# Side-chain requirements for a minibinder against a NIPSNAP family protein

An acidic surface made largely of loops poses a difficult chemical problem for a binder. Its carboxylates and exposed backbone groups are already well solvated, so a partner has to compensate for the water it displaces, with few large hydrophobic side chains to bury in return. Such a site, on a NIPSNAP family protein from Micrococcales, was examined here with a helical minibinder of 86 residues.

Target sequence: MITCVVHYTIDPTELDAFEKFAREWIRLVTKHGGTHHGYFLPAEGASDQAEALFSFESLAAYEAYRERFGVDPEFIEADLIRDRSGCVIRYDRTFMRPLMQ

Starting binder sequence: MSRRRRRRVRREFRRIVRRLLREALRIYIALLAAGVTAETRYEARQALRAAFRRAKSQLRRITPSRSFRRRLKRIFLILLRIIERA

This is the structural model for those sequences.
């Protein structure tokens, strides 16, 4: 089991678009064999930071999921939400070993 | 776009901005009256976001202009910063 932690810097003026993008991404991760643990949106403190966590059985399973991005029309449509709105200014990913109860 | 049409869009944009600023002022006064805490600041932020959503919808009805949209976003960011720093 491996967890991808995505750190987003977002445009606070496009939070509604980011939420639409995030909802599609939750569904798409699940569609392609992952477990999405949720998006975490600004509430108090910084207004431009968001987090997402999702897991796959292995890094190999994650790479298979990644290969769908240019092919599956639903990924292309989710990318359009992000790209047209500019809601994601930048992001990075860190793969972590989960320690769950 | 004609000169008359451009003047009408500018007038409508100014009305949208004045409405947003009035709503933001009411939100800020309510925040100060309730006492500034993490919870009341969060509630004010959500109310401002809702007001901004309404302003965006109103603007979209009168023009597709990205220039006016960018100006409205800049105003929102200033207002958001004021709440964050309260």
């Amino acid at each position: 089991m491996i967890t991808c932690v995505v750190h987003y810097t977002i445009d606070p003026t496009e939070l509604d678009a980011f939420e639409k993008f995030a909802r599609e991404w939750i569904r798409l991760v699940t569609k392609h064999g992952g477990t999405h643990h949720g998006y975490f949106l600004p509430a108090e403190g910084a207004s431009d930071q968001a987090e997402a966590l999702f897991s796959f059985e292995s890094l190999a399973a994650y790479e298979a999921y990644r290969e769908r991005f240019g092919v599956d029309p639903e990924f292309i449509e989710a990318d359009l939400i992000r790209d047209r709105s500019g809601c994601v200014i930048r992001y990075d990913r860190t793969f972590m070993r989960p320690l769950m109860q | 776009m004609s000169r008359r049409r451009r003047r009408r869009v500018r007038r409508e944009f100014r009305r949208i901005v004045r409405r947003l600023l009035r709503e933001a002022l009411r939100i800020y006064i309510a925040l100060l009256a309730a006492g500034v805490t993490a919870e009341t600041r969060y509630e004010a932020r959500q109310a401002l976001r809702a007001a901004f959503r309404r302003a965006k919808s109103q603007l979209r009805r009168i023009t597709p202009s990205r220039s006016f949209r960018r100006r409205l976003k800049r105003i929102f960011l200033i207002l958001l910063r004021i709440i964050e720093r309260a």

All structures and binding effects described here came from computation rather than measurement. Each mutant was made from, and compared with, the best binder design so far, termed the baseline.

## 1. R69K and E84H

R69K and E84H were evaluated together for their effect on binding, and the prediction was unfavorable. In the starting binder, Arg69 of helix 3 formed a salt bridge with target Glu14, and Glu84, farther along that helix, hydrogen-bonded to target Ser47. The mutant could not be placed reliably on the target, so its contacts were unknown, and neither mutation could be blamed alone.

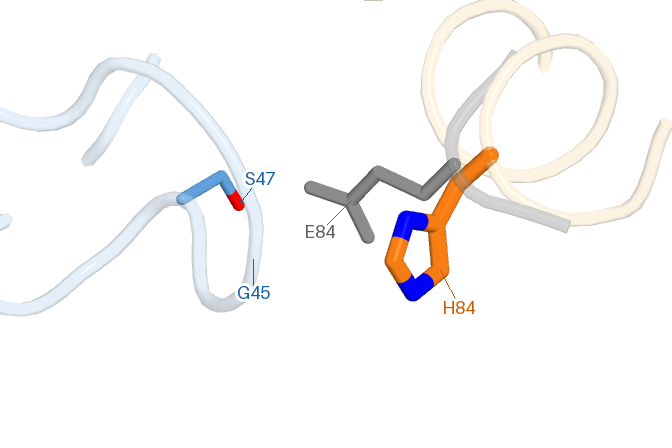
E84H overlaid on the earlier design's pose near target Gly45 and Ser47, with the old side chain in gray, the new one in orange and target residues in blue. Only one of the repeated predictions is pictured each time, with dashes for its possible hydrogen bonds; the description keeps to bonds found in a majority of the models.

## 2. R49L and K73P

In this binder, R49L with K73P was predicted to reduce binding. Arg49 in helix 2 had rested against target Leu15 and paired with Asp16 and Glu19, while Lys73 in helix 3 had lain against target Thr13 and Glu14, forming a salt bridge with the latter. No dependable binding mode emerged. Loss of positive charge was a plausible cause, although proline may also have distorted helix 3.

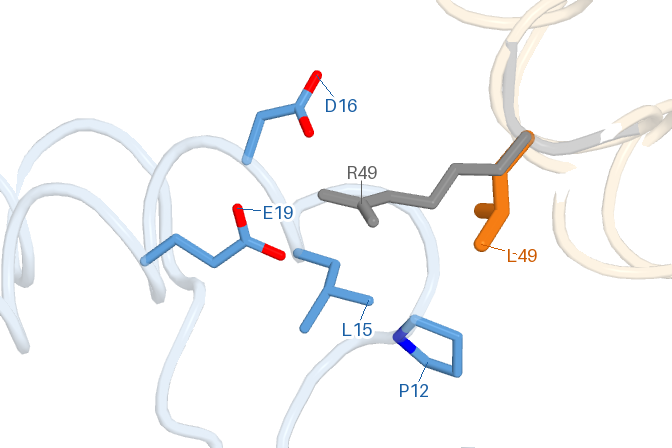
R49L superimposed on the earlier design's pose, with target Pro12, Leu15, Asp16 and Glu19.

## 3. R53L

When R53L was introduced, the baseline was predicted to remain the better binder. Arg53 in helix 2 had formed a salt bridge with target Asp16, which leucine cannot reproduce, and the mutant's position on the target was uncertain. This single mutation suggested that the charge pair mattered. The starting design was kept.

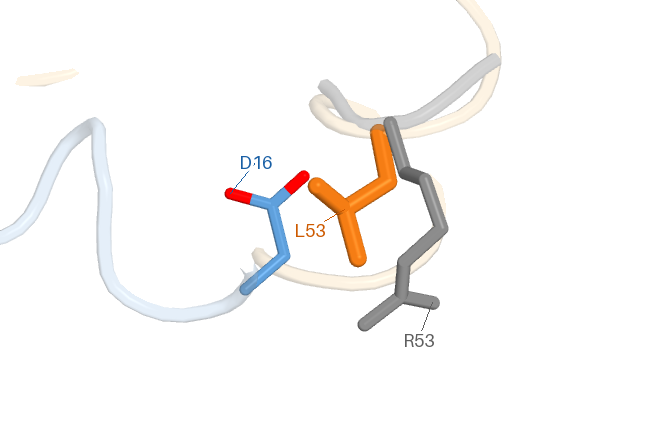
R53L beside target Asp16.

## 4. F52L

F52L was expected to raise affinity for the target, and the mutant became the baseline. Leucine at this helix 2 position lay against target Thr13, as phenylalanine had. New salt bridges appeared elsewhere, from binder Lys56 to target Glu14 and from binder Lys73 to target Asp11. The smaller side chain may have let the acidic loop settle within reach of these lysines.

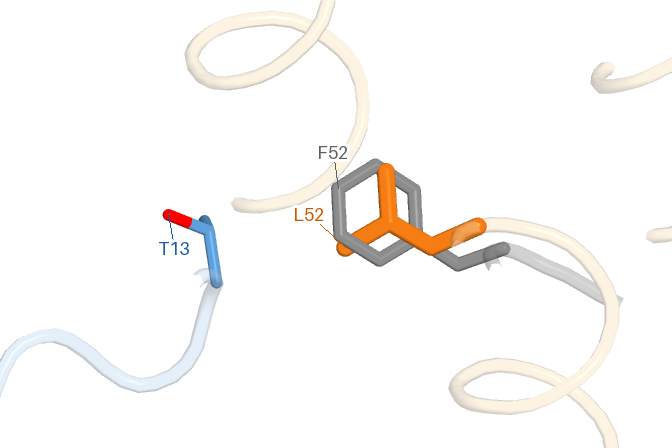
F52L beside target Thr13.

## 5. A51P

With A51P in place, the target was modelled as better engaged than by the baseline, and the mutation was carried forward. Neither alanine nor proline at this helix 2 position made lasting contact with the target, and binder Arg69 lost its salt bridge to target Glu14. The contacts therefore did not explain the gain, which was unusual for a proline within a helix.

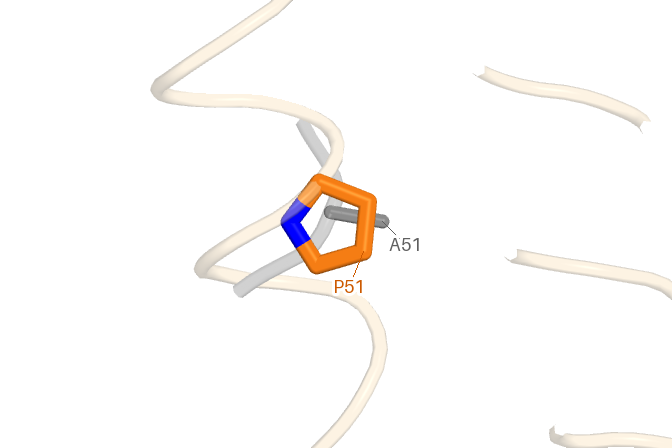
A51P, with no target residue near enough to be drawn.

## 6. R49L and K73E

Assessment of R49L with K73E suggested much poorer predicted binding. In the baseline, Arg49 paired with target Asp16 and Glu19, while Lys73 paired with target Asp11 and Glu14 and also lay against Thr13. The mutant gave no trustworthy complex. Removing one positive charge and reversing another probably weakened attraction to this acidic stretch and added repulsion.

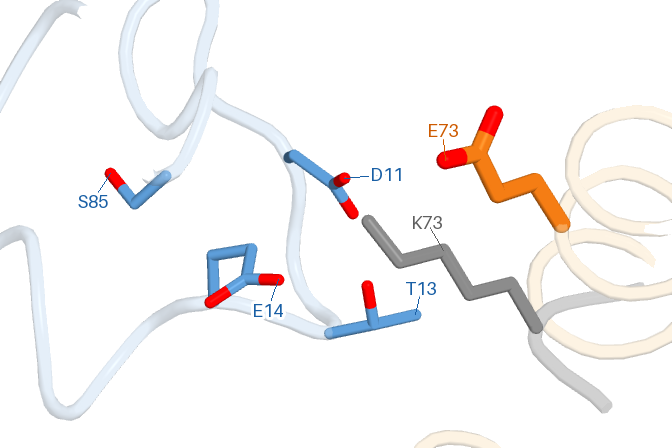
K73E among target Asp11, Thr13, Glu14 and Ser85.

## 7. R53H and F76Y

R53H and F76Y were evaluated as a pair, and the predicted effect on binding was strongly unfavorable. His53 only grazed target Asp16, where arginine had made a salt bridge, whereas Tyr76 in helix 3 preserved the packing against target Thr13. Binder Lys73 also lost both its packing and its salt bridge with target Glu14. Histidine, shorter and mostly uncharged, was probably a poor substitute for arginine, but a cost from the tyrosine hydroxyl could not be excluded.

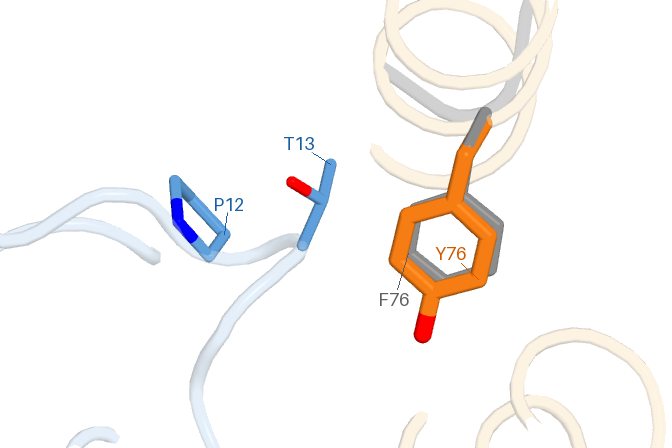
F76Y near target Pro12 and Thr13.

## 8. R41Y

In this binder, R41Y was computed to reduce binding sharply. Arg41 in helix 2 had formed a salt bridge with Glu44, in a second target loop. Tyrosine still lay against that glutamate but offered it no countercharge. The size of the loss from a single mutation implied that packing could not replace the ionic interaction.

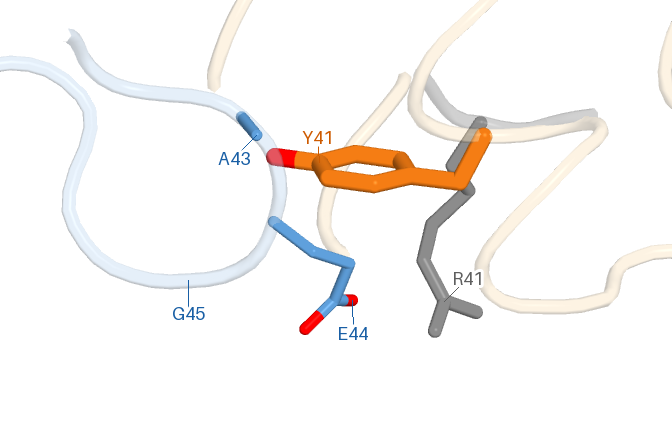
R41Y with target Ala43, Glu44 and Gly45.

## 9. L52Y

Introducing L52Y left the baseline as the better predicted binder. Tyr52 still touched target Thr13, but binder Lys56 lost its hydrogen bond to the Thr13 backbone and its salt bridge to target Glu14, and binder Leu77 parted from target Pro12. Since phenylalanine and tyrosine both fared worse than leucine, an aromatic ring here was probably too bulky for the neighboring contacts to form well.

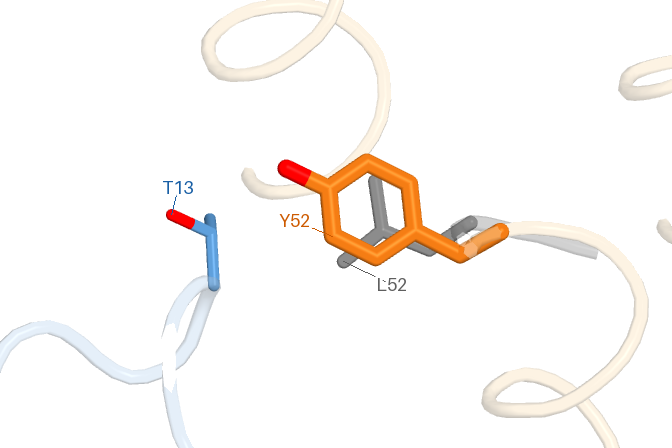
L52Y beside target Thr13.

## 10. Y42D and R45A

Y42D and R45A, both in helix 2, were expected to lower affinity greatly. Tyr42 had covered target Ala43, and Arg45 had hydrogen-bonded to the backbone of target Gly45 while leaning on Ser47. The mutant's binding geometry could not be established. Lost packing, a lost hydrogen-bond donor and a new carboxylate near target Glu44 could each have contributed.

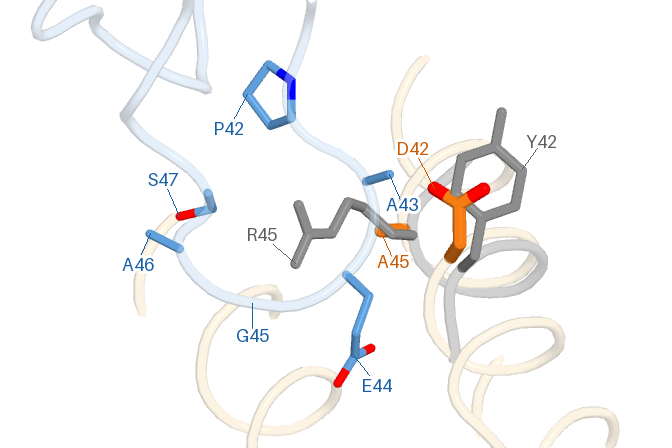
R45A and Y42D alongside the target loop from Pro42 to Ser47.

## 11. L77Q and L80H

With L77Q and L80H in place, predicted engagement of the target was far worse than for the baseline. Both helix 3 leucines had packed against target Pro12, and Leu77 also reached target Thr13. No reliable arrangement was found for the mutant. More polar side chains presumably suited the proline ring and threonine methyl group poorly, although the individual effects were not separated.

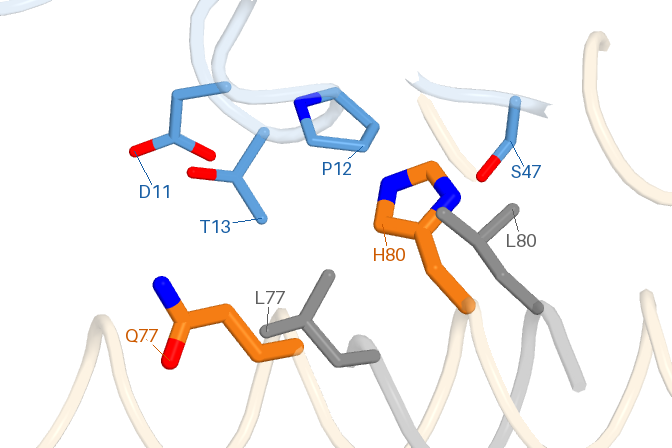
L77Q and L80H with target Asp11, Pro12, Thr13 and Ser47.

## 12. R53Y

Modelling of R53Y suggested poorer binding. Tyrosine lay against target Asp16 in place of the salt bridge, and binder Lys73 no longer packed against target Glu14. Together with the leucine and histidine mutants, this supported the inference that position 53 needed a positive charge more than it needed bulk.

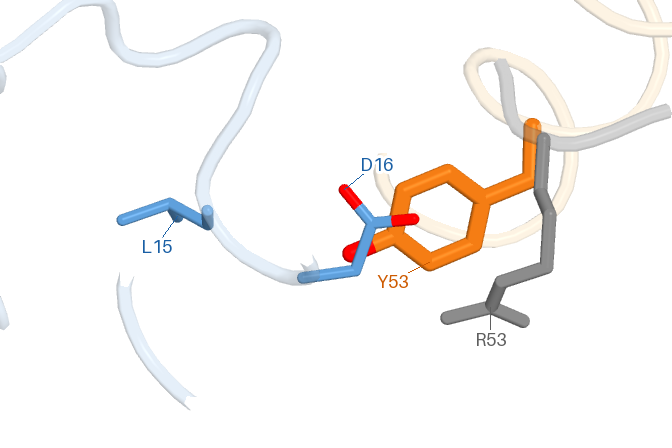
R53Y near target Leu15 and Asp16.

## 13. K73M and L77I

K73M and L77I were evaluated together, and the binding prediction was strongly unfavorable. Methionine approximates the shape of lysine but cannot reproduce the salt bridges of Lys73 to target Asp11 and Glu14. The β-branched isoleucine may also have fitted target Pro12 and Thr13 less well than Leu77. Neither explanation could be checked, because the mutant had no well-defined placement.

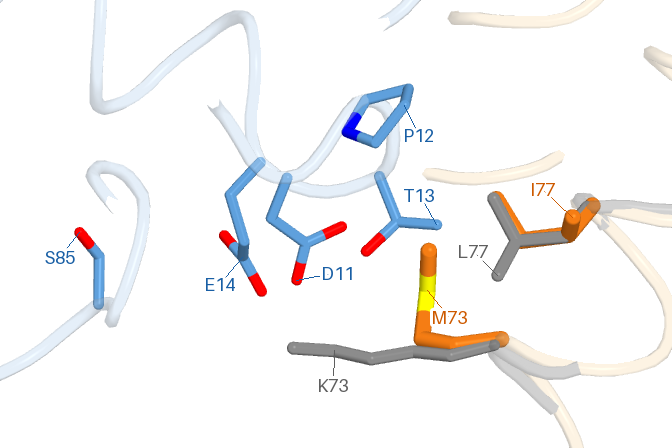
K73M and L77I overlaid on the earlier design's pose, with target Asp11, Pro12, Thr13, Glu14 and Ser85.

## 14. A38P and Y42F

In this binder, A38P with Y42F was predicted to boost binding, and both mutations joined the baseline. Pro38 packed against target Glu44 and Phe42 against target Ala43, just as their predecessors had, so the contacts offered no clear explanation. Proline may have stiffened the beginning of helix 2, or phenylalanine may have better matched the alanine methyl group, but neither mutation was tested alone.

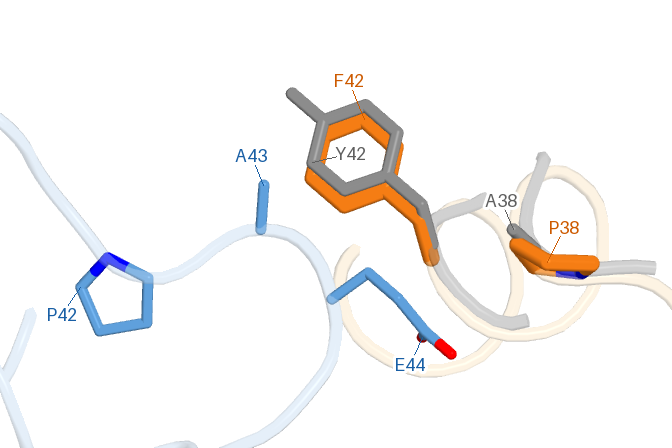
Y42F and A38P with target Pro42, Ala43 and Glu44.

## 15. R45K and L79V

Once R45K and L79V were introduced, the baseline was predicted to be outperformed, and both were retained. Lys45 kept the hydrogen bonds that arginine made in this baseline to the backbone of target Ala43 and Gly45, and it also bonded to target Ser47. Binder Glu84 gained a hydrogen bond to the Ser47 backbone. Position 79 in helix 3 had no persistent target contact before or after. The compact ammonium group may have fitted the loop better, though an indirect contribution from Val79 remained possible.

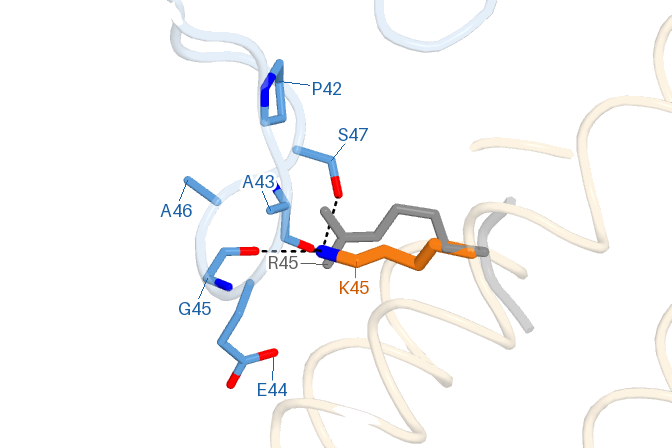
R45K alongside the target loop from Pro42 to Ser47.

## 16. L77F

L77F was expected to lower affinity for the target. Leucine had spanned target Pro12 and Thr13, whereas phenylalanine touched only Pro12. The glutamine and isoleucine mutants had also fared poorly, albeit with accompanying mutations, so the shape of leucine seemed to matter as well as its hydrophobicity.

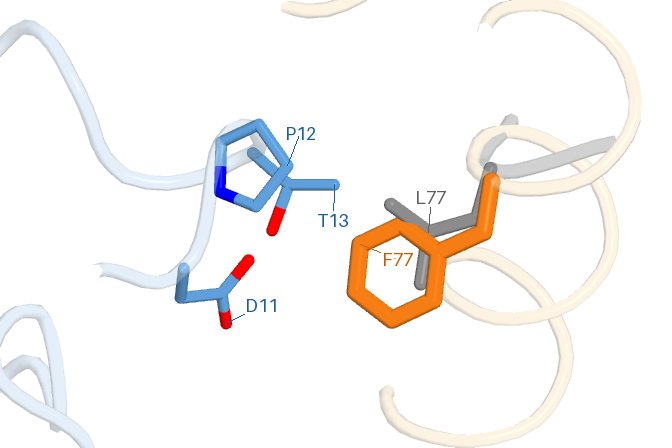
L77F near target Asp11, Pro12 and Thr13.

## 17. L80Y

With L80Y in place, the target was predicted to be engaged less well than by the baseline, and leucine was kept. Tyr80 maintained contact with target Pro12 and extended to Ser47, but binder Lys45 lost its hydrogen bond to the backbone of target Gly45. The larger ring may have disturbed this loop at a cost that exceeded the value of the added packing.

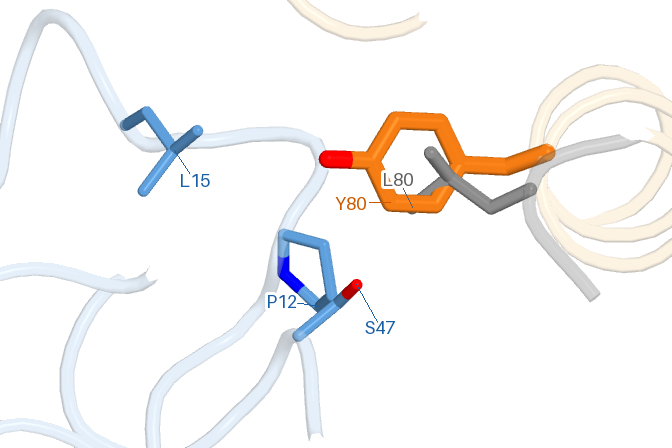
L80Y with target Pro12, Leu15 and Ser47.

## The final design and the preferences of the site

The best design carried A38P, Y42F, R45K, A51P, F52L and L79V. It was predicted to bind far better than the starting design, and its interface was modelled with confidence.

Final binder sequence: MSRRRRRRVRREFRRIVRRLLREALRIYIALLAAGVTPETRFEAKQALRAPLRRAKSQLRRITPSRSFRRRLKRIFLIVLRIIERA

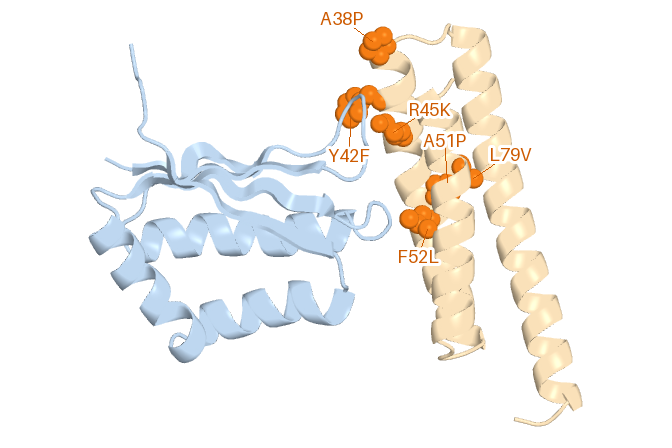
The whole final complex, with the target in pale blue, the binder in pale orange and the side chains that differ from the start as orange spheres.

The predictions favored long, positively charged side chains opposite the target's carboxylates. Binder Arg41 paired with target Glu44, Arg49 with target Asp16 and Glu19, Arg53 with target Asp16, Lys56 with target Glu14, and Lys73 with target Asp11 and Glu14. The evidence was most direct at positions 41 and 53, where single mutations were tested.

Around target Pro12 and Thr13, the favored binder surface was nonpolar and closely fitted, with leucine at positions 52, 77 and 80 and phenylalanine at 76. At the second loop, binder Pro38 and Phe42 supplied packing, while Lys45 and Glu84 supplied hydrogen bonds to the target backbone and Ser47. Binder Pro51 was also favored, for reasons the contacts did not reveal.

The predictions argued against neutralizing or reversing the binder's positive charges at the interface, making its leucine patch polar, or placing aromatic rings at positions 52, 77 and 80. Such rings still touched the target, but each was accompanied by the loss of other contacts and by weaker predicted binding.